Side-chain swaps in a nanobody directed at a DUF3037 protein

The target was a DUF3037 domain-containing protein from Actinomycetota. The modelled site spanned a strand, neighbouring helices and a loop.

Target sequence: MRDVYEYAVIRVVPRVERGELINAGVVLYCQPRDYLCARVELDETRLHALDAHADVDGVRHALGAYELSCTTDAGPLGGEPLGSRFRWLTAPRSTIVQTGPVHAGLTADPGAELERLVARLVRSL

Starting nanobody: DVQLVESGGGLVQPGGSLRLSCAASGFTFSRYNMGWFRQAPGKEREFIGGIFAGTGYTYYAVSVKGRFTISRDNSKNTLYLQMNSLRPEDTAVYYCAAVHQDYSLRRGNFEYWGQGTLVTVSS

Co-folded model of the target and the binder:
């Protein structure tokens, strides 16, 4: 059984005014399966290629907030529906860490799909 | 043959400290988000904090934030919980748990659990 899911790439834009970016993760939401997860993989070499003075620790902290926002029952966002969290995470922003546009797809396994998207969109150098 | 084995529990006076360890085997530890739970007598199991595989970012429940510290050592396949300024209400069985990094730190996602270690905080 394949279900509809939505995803966005998590991007690092070290100098927002320049608009240059690297992909550093994926957040995926699958409502029929009650699934929300963010997978983060930061390539520091690519980050420094865009901005030699990038605050890598600050970027990792901001990326960690995406991972945390998918936590439920015990986190600071506990009680918020997963769809609301996904909309907050993917809202348009002009911040150093932000998502790209939301895309939709079909999957039988959102965890496997998340791994596939990370491999294709984040690691595909 | 996945195993998570907690150790380090015991009796401690209020204000004291304990360090719990969770030795992991049977899976690629570095690819798993790890969490600590506790269950006090007569209460439901509570998620008290976790650590993400991707960033190493840590999260803590309000009840333990500032007193407890979670860390991991991927070379030793070990998760740690440093508990400081312990209170009688911290008395519980403490469990470590694991979930693959492609799933969030949600209670229903944890696929591997330890047997627990008892921590008793009393005068």
């Amino acid at each position: 059984m394949r279900d509809v899911y939505e995803y966005a790439v998590i991007r690092v834009v070290p100098r927002v005014e320049r608009g240059e970016l690297i992909n550093a993760g994926v957040v995926l939401y699958c409502q029929p399966r009650d699934y929300l997860c963010a997978r983060v993989e930061l390539d520091e070499t690519r980050l420094h290629a865009l901005d030699a003075h990038a605050d890598v620790d600050g970027v990792r902290h901001a990326l960690g907030a995406y991972e945390l926002s998918c936590t439920t029952d015990a986190g600071p966002l506990g009680g918020e529906p997963l769809g609301s969290r996904f909309r907050w995470l993917t809202a348009p922003r002009s911040t150093i860490v932000q998502t790209g546009p939301v895309h939709a797809g079909l999957t039988a396994d959102p965890g496997a799909e998340l791994e596939r998207l990370v491999a294709r969109l984040v690691r595909s150098l | 043959d996945v195993q998570l084995v907690e150790s380090g529990g015991g009796l401690v006076q209020p204000g004291g400290s304990l360090r719990l360890s969770c030795a992991a085997s049977g899976f690629t530890f570095s690819r798993y988000n790890m969490g600590w739970f506790r269950q006090a007598p007569g209460k439901e199991r509570e998620f008290i904090g976790g650590i993400f595989a991707g960033t190493g970012y840590t999260y803590y429940a309000v009840s333990v934030k500032g007193r407890f510290t979670i860390s991991r050592d991927n070379s030793k396949n070990t998760l740690y919980l440093q508990m400081n300024s312990l209170r009688p209400e911290d008395t519980a069985v403490y469990y470590c748990a694991a979930v693959h990094q492609d799933y969030s730190l949600r209670r229903g996602n944890f696929e591997y659990w330890g047997q627990g270690t008892l921590v008793t905080v009393s005068s």

The site included target residues Asp34 to Val40 on the strand, a helical stretch from Arg60 to Cys70, Thr71 in the following loop, and Gly111 and Glu115 on another helix. Numbering runs sequentially along each chain rather than by an antibody scheme. All structures and effects on binding were computed, not measured in a laboratory. Each variant was built on the incumbent, the best design up to that point.

The first variant was F52Y+G54R+D102I. In the binder's CDR2 loop, Phe52 lay against target Glu67 and Leu68, and Gly54 grazed Val40 and Glu67. In CDR3, Asp102 made a backbone hydrogen bond to target Tyr35 and a salt bridge with Arg39, and touched Gly111 and Glu115. Carrying these swaps, the binder was predicted to attach less firmly. No reliable pose emerged, and no single swap could be blamed.

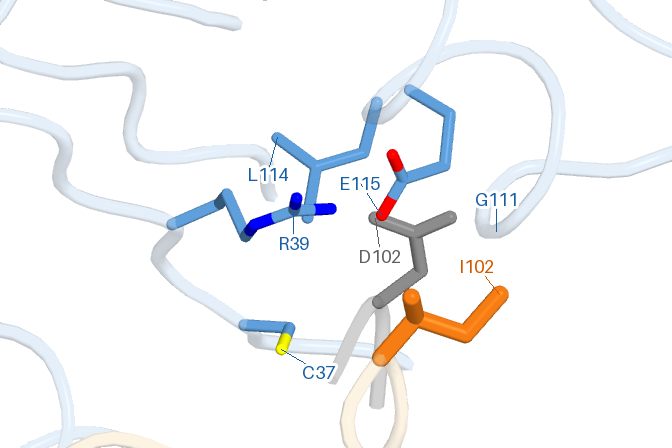
D102I near target Arg39, Gly111 and Glu115, with the old side chain gray, the new one orange and target residues blue. These views use one predicted model apiece and draw its polar contacts as dashes; a bond that most other predictions lack is treated as absent in the text.

Y57G removed a binder ring that rested on target His61, Gly64 and Leu68. The variant was probably a weaker binder than the incumbent, according to the prediction. Its placement was uncertain, but the ring may have filled space over Gly64 that glycine would leave empty.

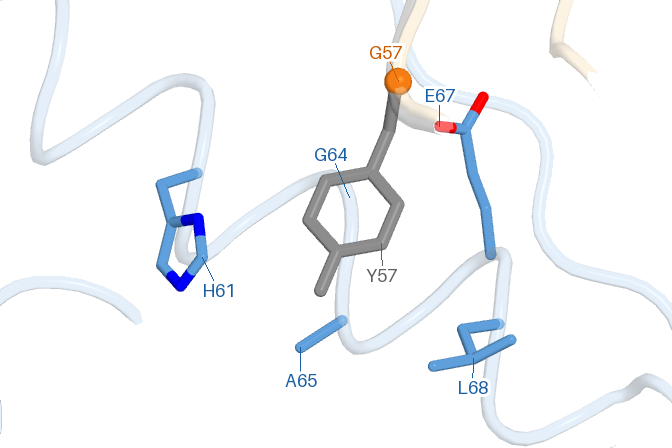
Y57G laid onto the earlier design's pose, beside target His61, Gly64 and Leu68.

T55I+R106F altered two polar binder residues. Thr55 hydrogen-bonded to target Glu67 and touched Val40 and Leu63. Arg106 held target Asp34 by a salt bridge and a hydrogen bond to its backbone, and lay against Thr71, Thr72 and Leu82. The variant was expected to bind more weakly than the incumbent. It could not be placed reliably; losing either polar interaction might have been responsible.

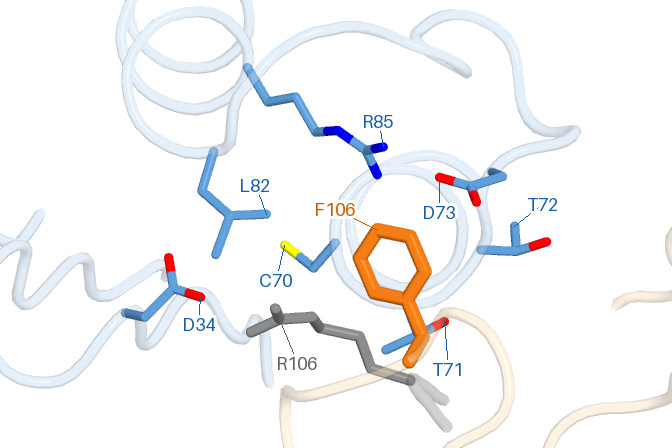
R106F near target Asp34, Thr71, Thr72 and Leu82.

T55H changed only the binder threonine that bonded to target Glu67. The computed outcome was negative for binding. The pose was unresolved, though a histidine ring may have been too bulky beside the helix.

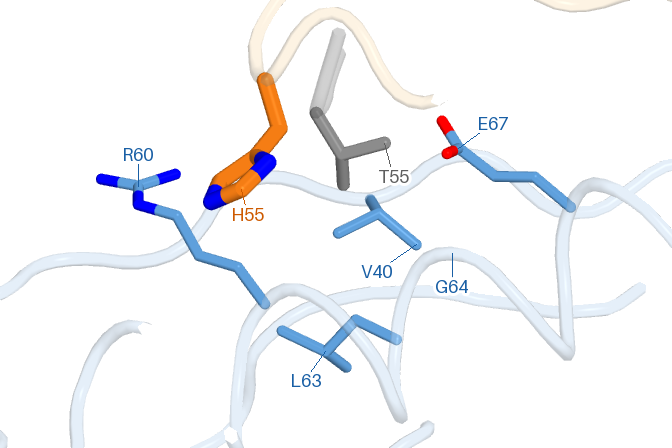
T55H laid onto the earlier design's pose, near target Val40, Leu63 and Glu67.

G54Y+Q101Y replaced binder Gly54, which skimmed target Val40 and Glu67, and binder Gln101, which leaned on Arg39. With both tyrosines, the binder was predicted to hold the target less firmly. Crowding was possible at either position, but there was no dependable structure to show it.

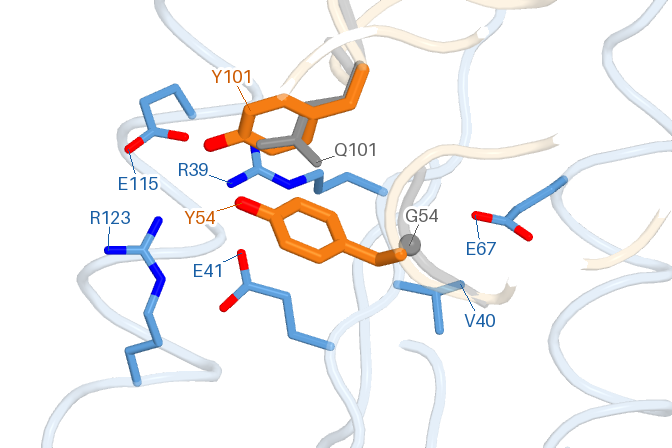
Q101Y and G54Y laid onto the earlier design's pose, with target Arg39, Val40, Glu67 and Glu115.

T55S+D102S replaced binder Thr55, the partner of target Glu67, and binder Asp102, which paired with Arg39 but also sat near the like-charged Glu115. The model made this a far stronger binder, and it became the incumbent. Ser55 kept the hydrogen bond to Glu67. Ser102 retained the backbone bond to Tyr35 and added hydrogen bonds to Glu115 and the Gly111 backbone. Binder His100 now met target Glu115, while binder Tyr59 lost contact with Ala74. Exchanging repulsion for a hydrogen bond plausibly outweighed the lost salt bridge, although neither swap was tested alone.

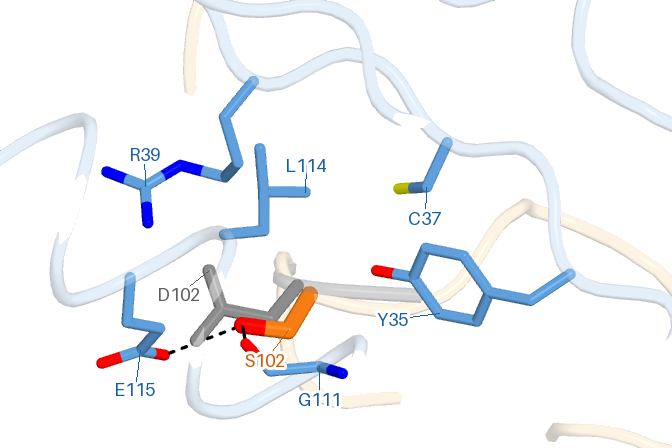
D102S among target Tyr35, Arg39, Gly111 and Glu115.

S104Q lengthened a binder residue that touched target Cys70 and Thr71. The variant was expected to bind more tightly than the incumbent and was carried forward. Gln104 lay against Thr71, while binder Ser102 lost its bond to the Gly111 backbone and binder Tyr103 left target Tyr35. These contacts did not explain the gain.

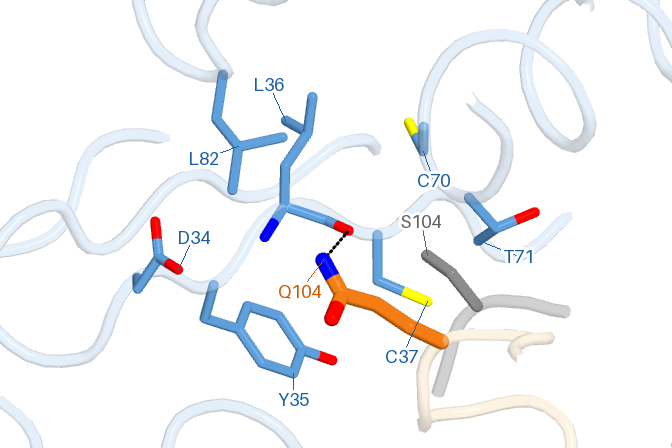
S104Q near target Tyr35, Leu36, Cys70 and Thr71.

F52M+G54S+S102A changed both loops. Binder Phe52 covered target Glu67 and Leu68, and the Gly54 backbone bonded to Glu67. Binder Ser102 hydrogen-bonded to target Arg39, Glu115 and, through the backbone, Tyr35. The computed effect on binding was strongly negative, and no trustworthy pose was found. Loss of the ring, the glycine's flexibility or the serine hydroxyl could each have contributed.

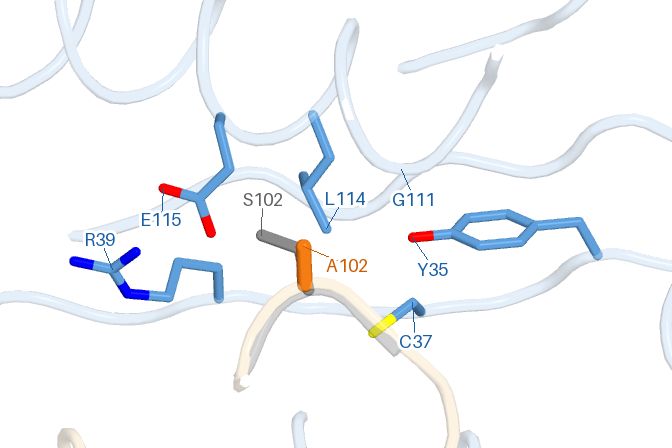
S102A beside target Tyr35, Arg39 and Glu115.

S55R+Q101W enlarged binder Ser55 and Gln101, which hydrogen-bonded to target Glu67 and Arg39, respectively. Carrying this pair, the binder was predicted to attach far less firmly. Its position was uncertain, but either large side chain may have disrupted a closely fitted polar contact.

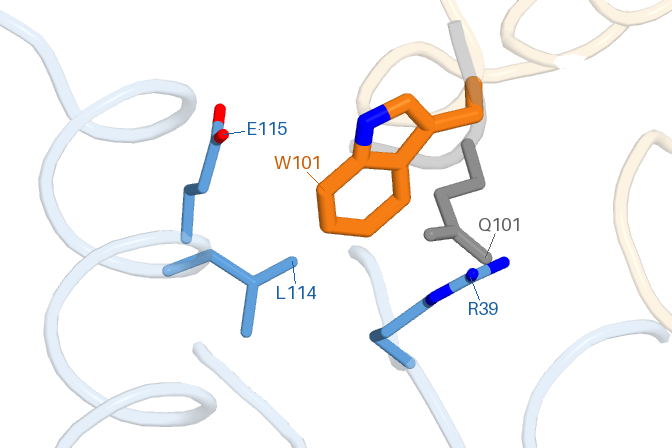
Q101W near target Arg39, Leu114 and Glu115.

G54D+S102Y+R106Y replaced binder Gly54 at target Glu67, binder Ser102 between Arg39 and Glu115, and binder Arg106, which in this incumbent's model only brushed Thr71. The prediction indicated a much weaker binder, with no settled pose. An acid beside Glu67 and a ring in the serine's place were both plausible causes, but their effects could not be separated.

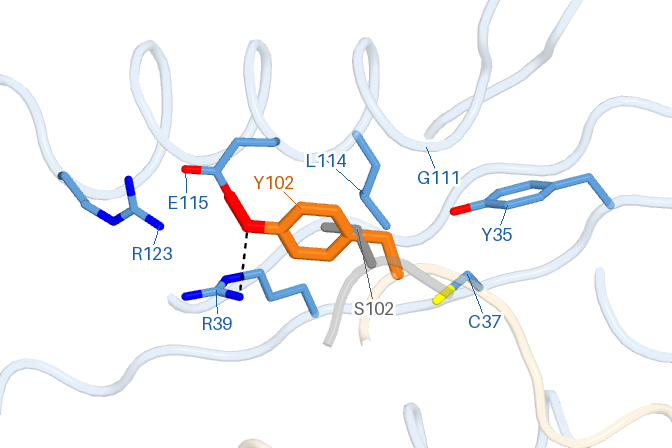
S102Y among target Tyr35, Arg39, Gly111 and Glu115.

Y103F removed the hydroxyl from binder Tyr103, which made only glancing contact with target Cys37, Asp109 and Gly111. Tighter binding was expected, and the variant became the incumbent. Phe103 merely grazed Cys37, so the hydroxyl appeared dispensable, but no new contact accounted for the improvement.

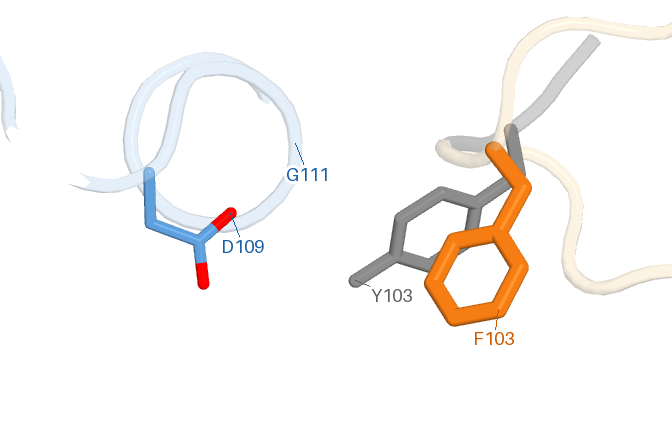
Y103F near target Asp109 and Gly111.

R107P replaced binder Arg107, which made a backbone hydrogen bond to target Asp73. Against the incumbent, the computed outcome was unfavorable for binding. Pro107 made no lasting contact with the target. Proline lacks a backbone NH, and the lost bond may have mattered in this sequence context.

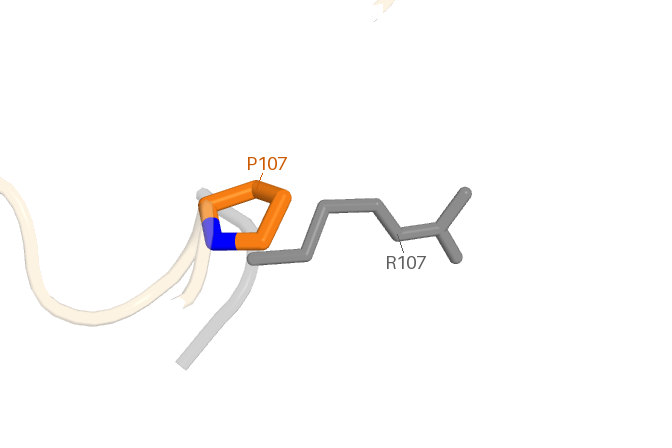
R107P with the old binder laid onto the new pose and no target residue close enough to be drawn.

Q101R put a positive charge in place of the binder glutamine that lay against target Arg39 and hydrogen-bonded to it. With this swap, the binder was predicted to attach much less firmly. Arg101 formed a salt bridge with target Glu115 but sat close to Arg39 and Arg123. Repulsion and the lost hydrogen bond probably outweighed the new pairing.

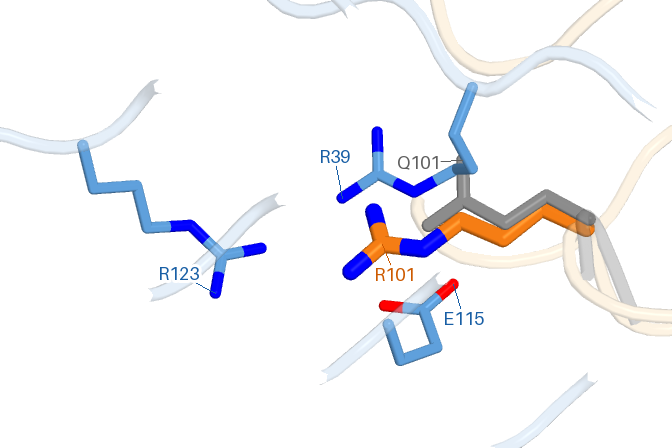
Q101R among target Arg39, Glu115 and Arg123.

V99I+F103T+R107P combined swaps in CDR3. Binder Val99 had no persistent target contact, Phe103 skimmed target Cys37, and Arg107 bonded to target Asp73. The variant was modelled as a stronger binder than the incumbent and replaced it. Ile99 and Pro107 made no stable target contacts and Thr103 only brushed Cys37, leaving the gain unexplained. Because R107P alone had been unfavorable, one or both accompanying swaps apparently offset or altered its effect, perhaps through loop shape.

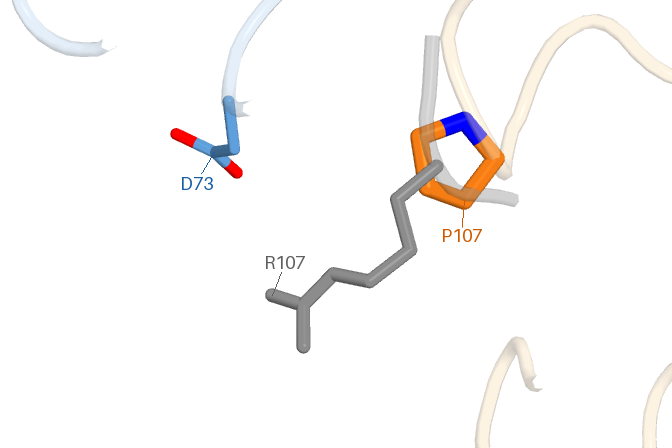
R107P near target Asp73.

S55D+Q101D+R106Y changed binder Ser55, Gln101 and Arg106, the respective polar partners of target Glu67, Arg39 and Asp34. The variant was expected to bind far more weakly than the incumbent. It adopted a different pose, in which Asp55 hydrogen-bonded to target His61, Asp101 grazed Arg60 and Tyr106 rested on Thr71. Repulsion from Glu67 and loss of the Asp34 salt bridge may have displaced it.

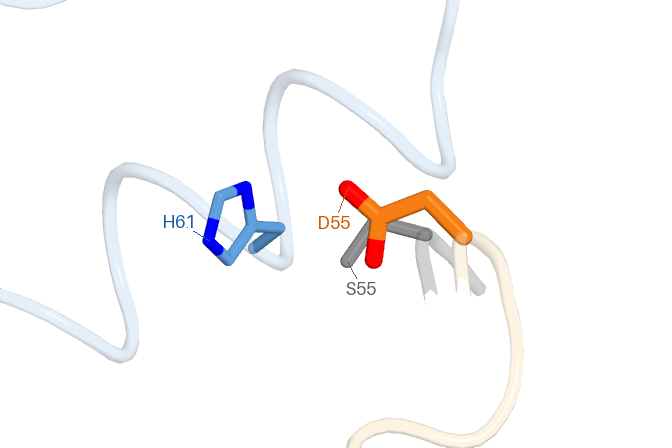
S55D near target His61, with the old binder laid onto the new pose.

The best design carried T55S+V99I+D102S+Y103T+S104Q+R107P. It was predicted to bind far better than the starting nanobody, and its interface was modelled with confidence.

Final sequence: DVQLVESGGGLVQPGGSLRLSCAASGFTFSRYNMGWFRQAPGKEREFIGGIFAGSGYTYYAVSVKGRFTISRDNSKNTLYLQMNSLRPEDTAVYYCAAIHQSTQLRPGNFEYWGQGTLVTVSS

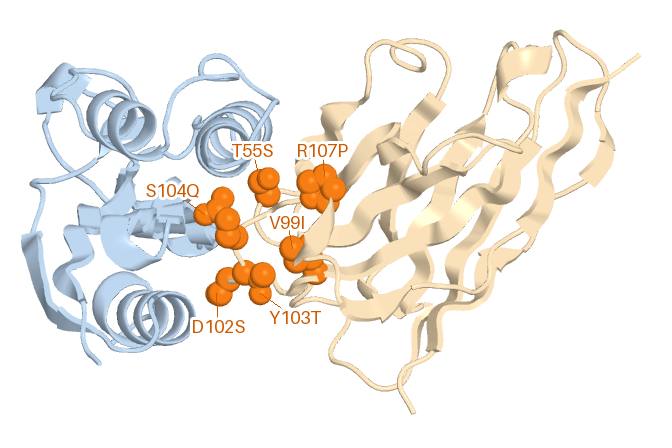
The whole final complex, with the target pale blue, the binder pale orange and side chains that differ from the start as orange spheres.

Overall, the predictions favored aromatic cover of the target helix around Leu68, supplied by binder Phe52, Tyr57 and Tyr59, of which only Tyr57 was tested alone. Beside these, they favored a small hydroxyl residue at binder position 55 to bond with target Glu67. Where target Arg39 and Glu115 presented opposite charges together, neutral hydrogen-bonding residues fared best: glutamine at binder position 101 and serine at 102. In the final model, binder Gln104 bonded to the backbones of target Leu36 and Cys70, binder Leu105 rested on Thr71, and binder Arg106 paired with Asp34. Binder positions 99, 103 and 107 made little direct contact and were best judged in combination.

The predictions disfavored stripping the ring from binder position 57, adding bulk at 55 and placing a positive charge at 101. On the weaker evidence of combined swaps, they also disfavored replacing Phe52 or Gly54, acids at 55 or 101, nonpolar or aromatic residues at 101 or 102, and an aromatic ring in place of Arg106.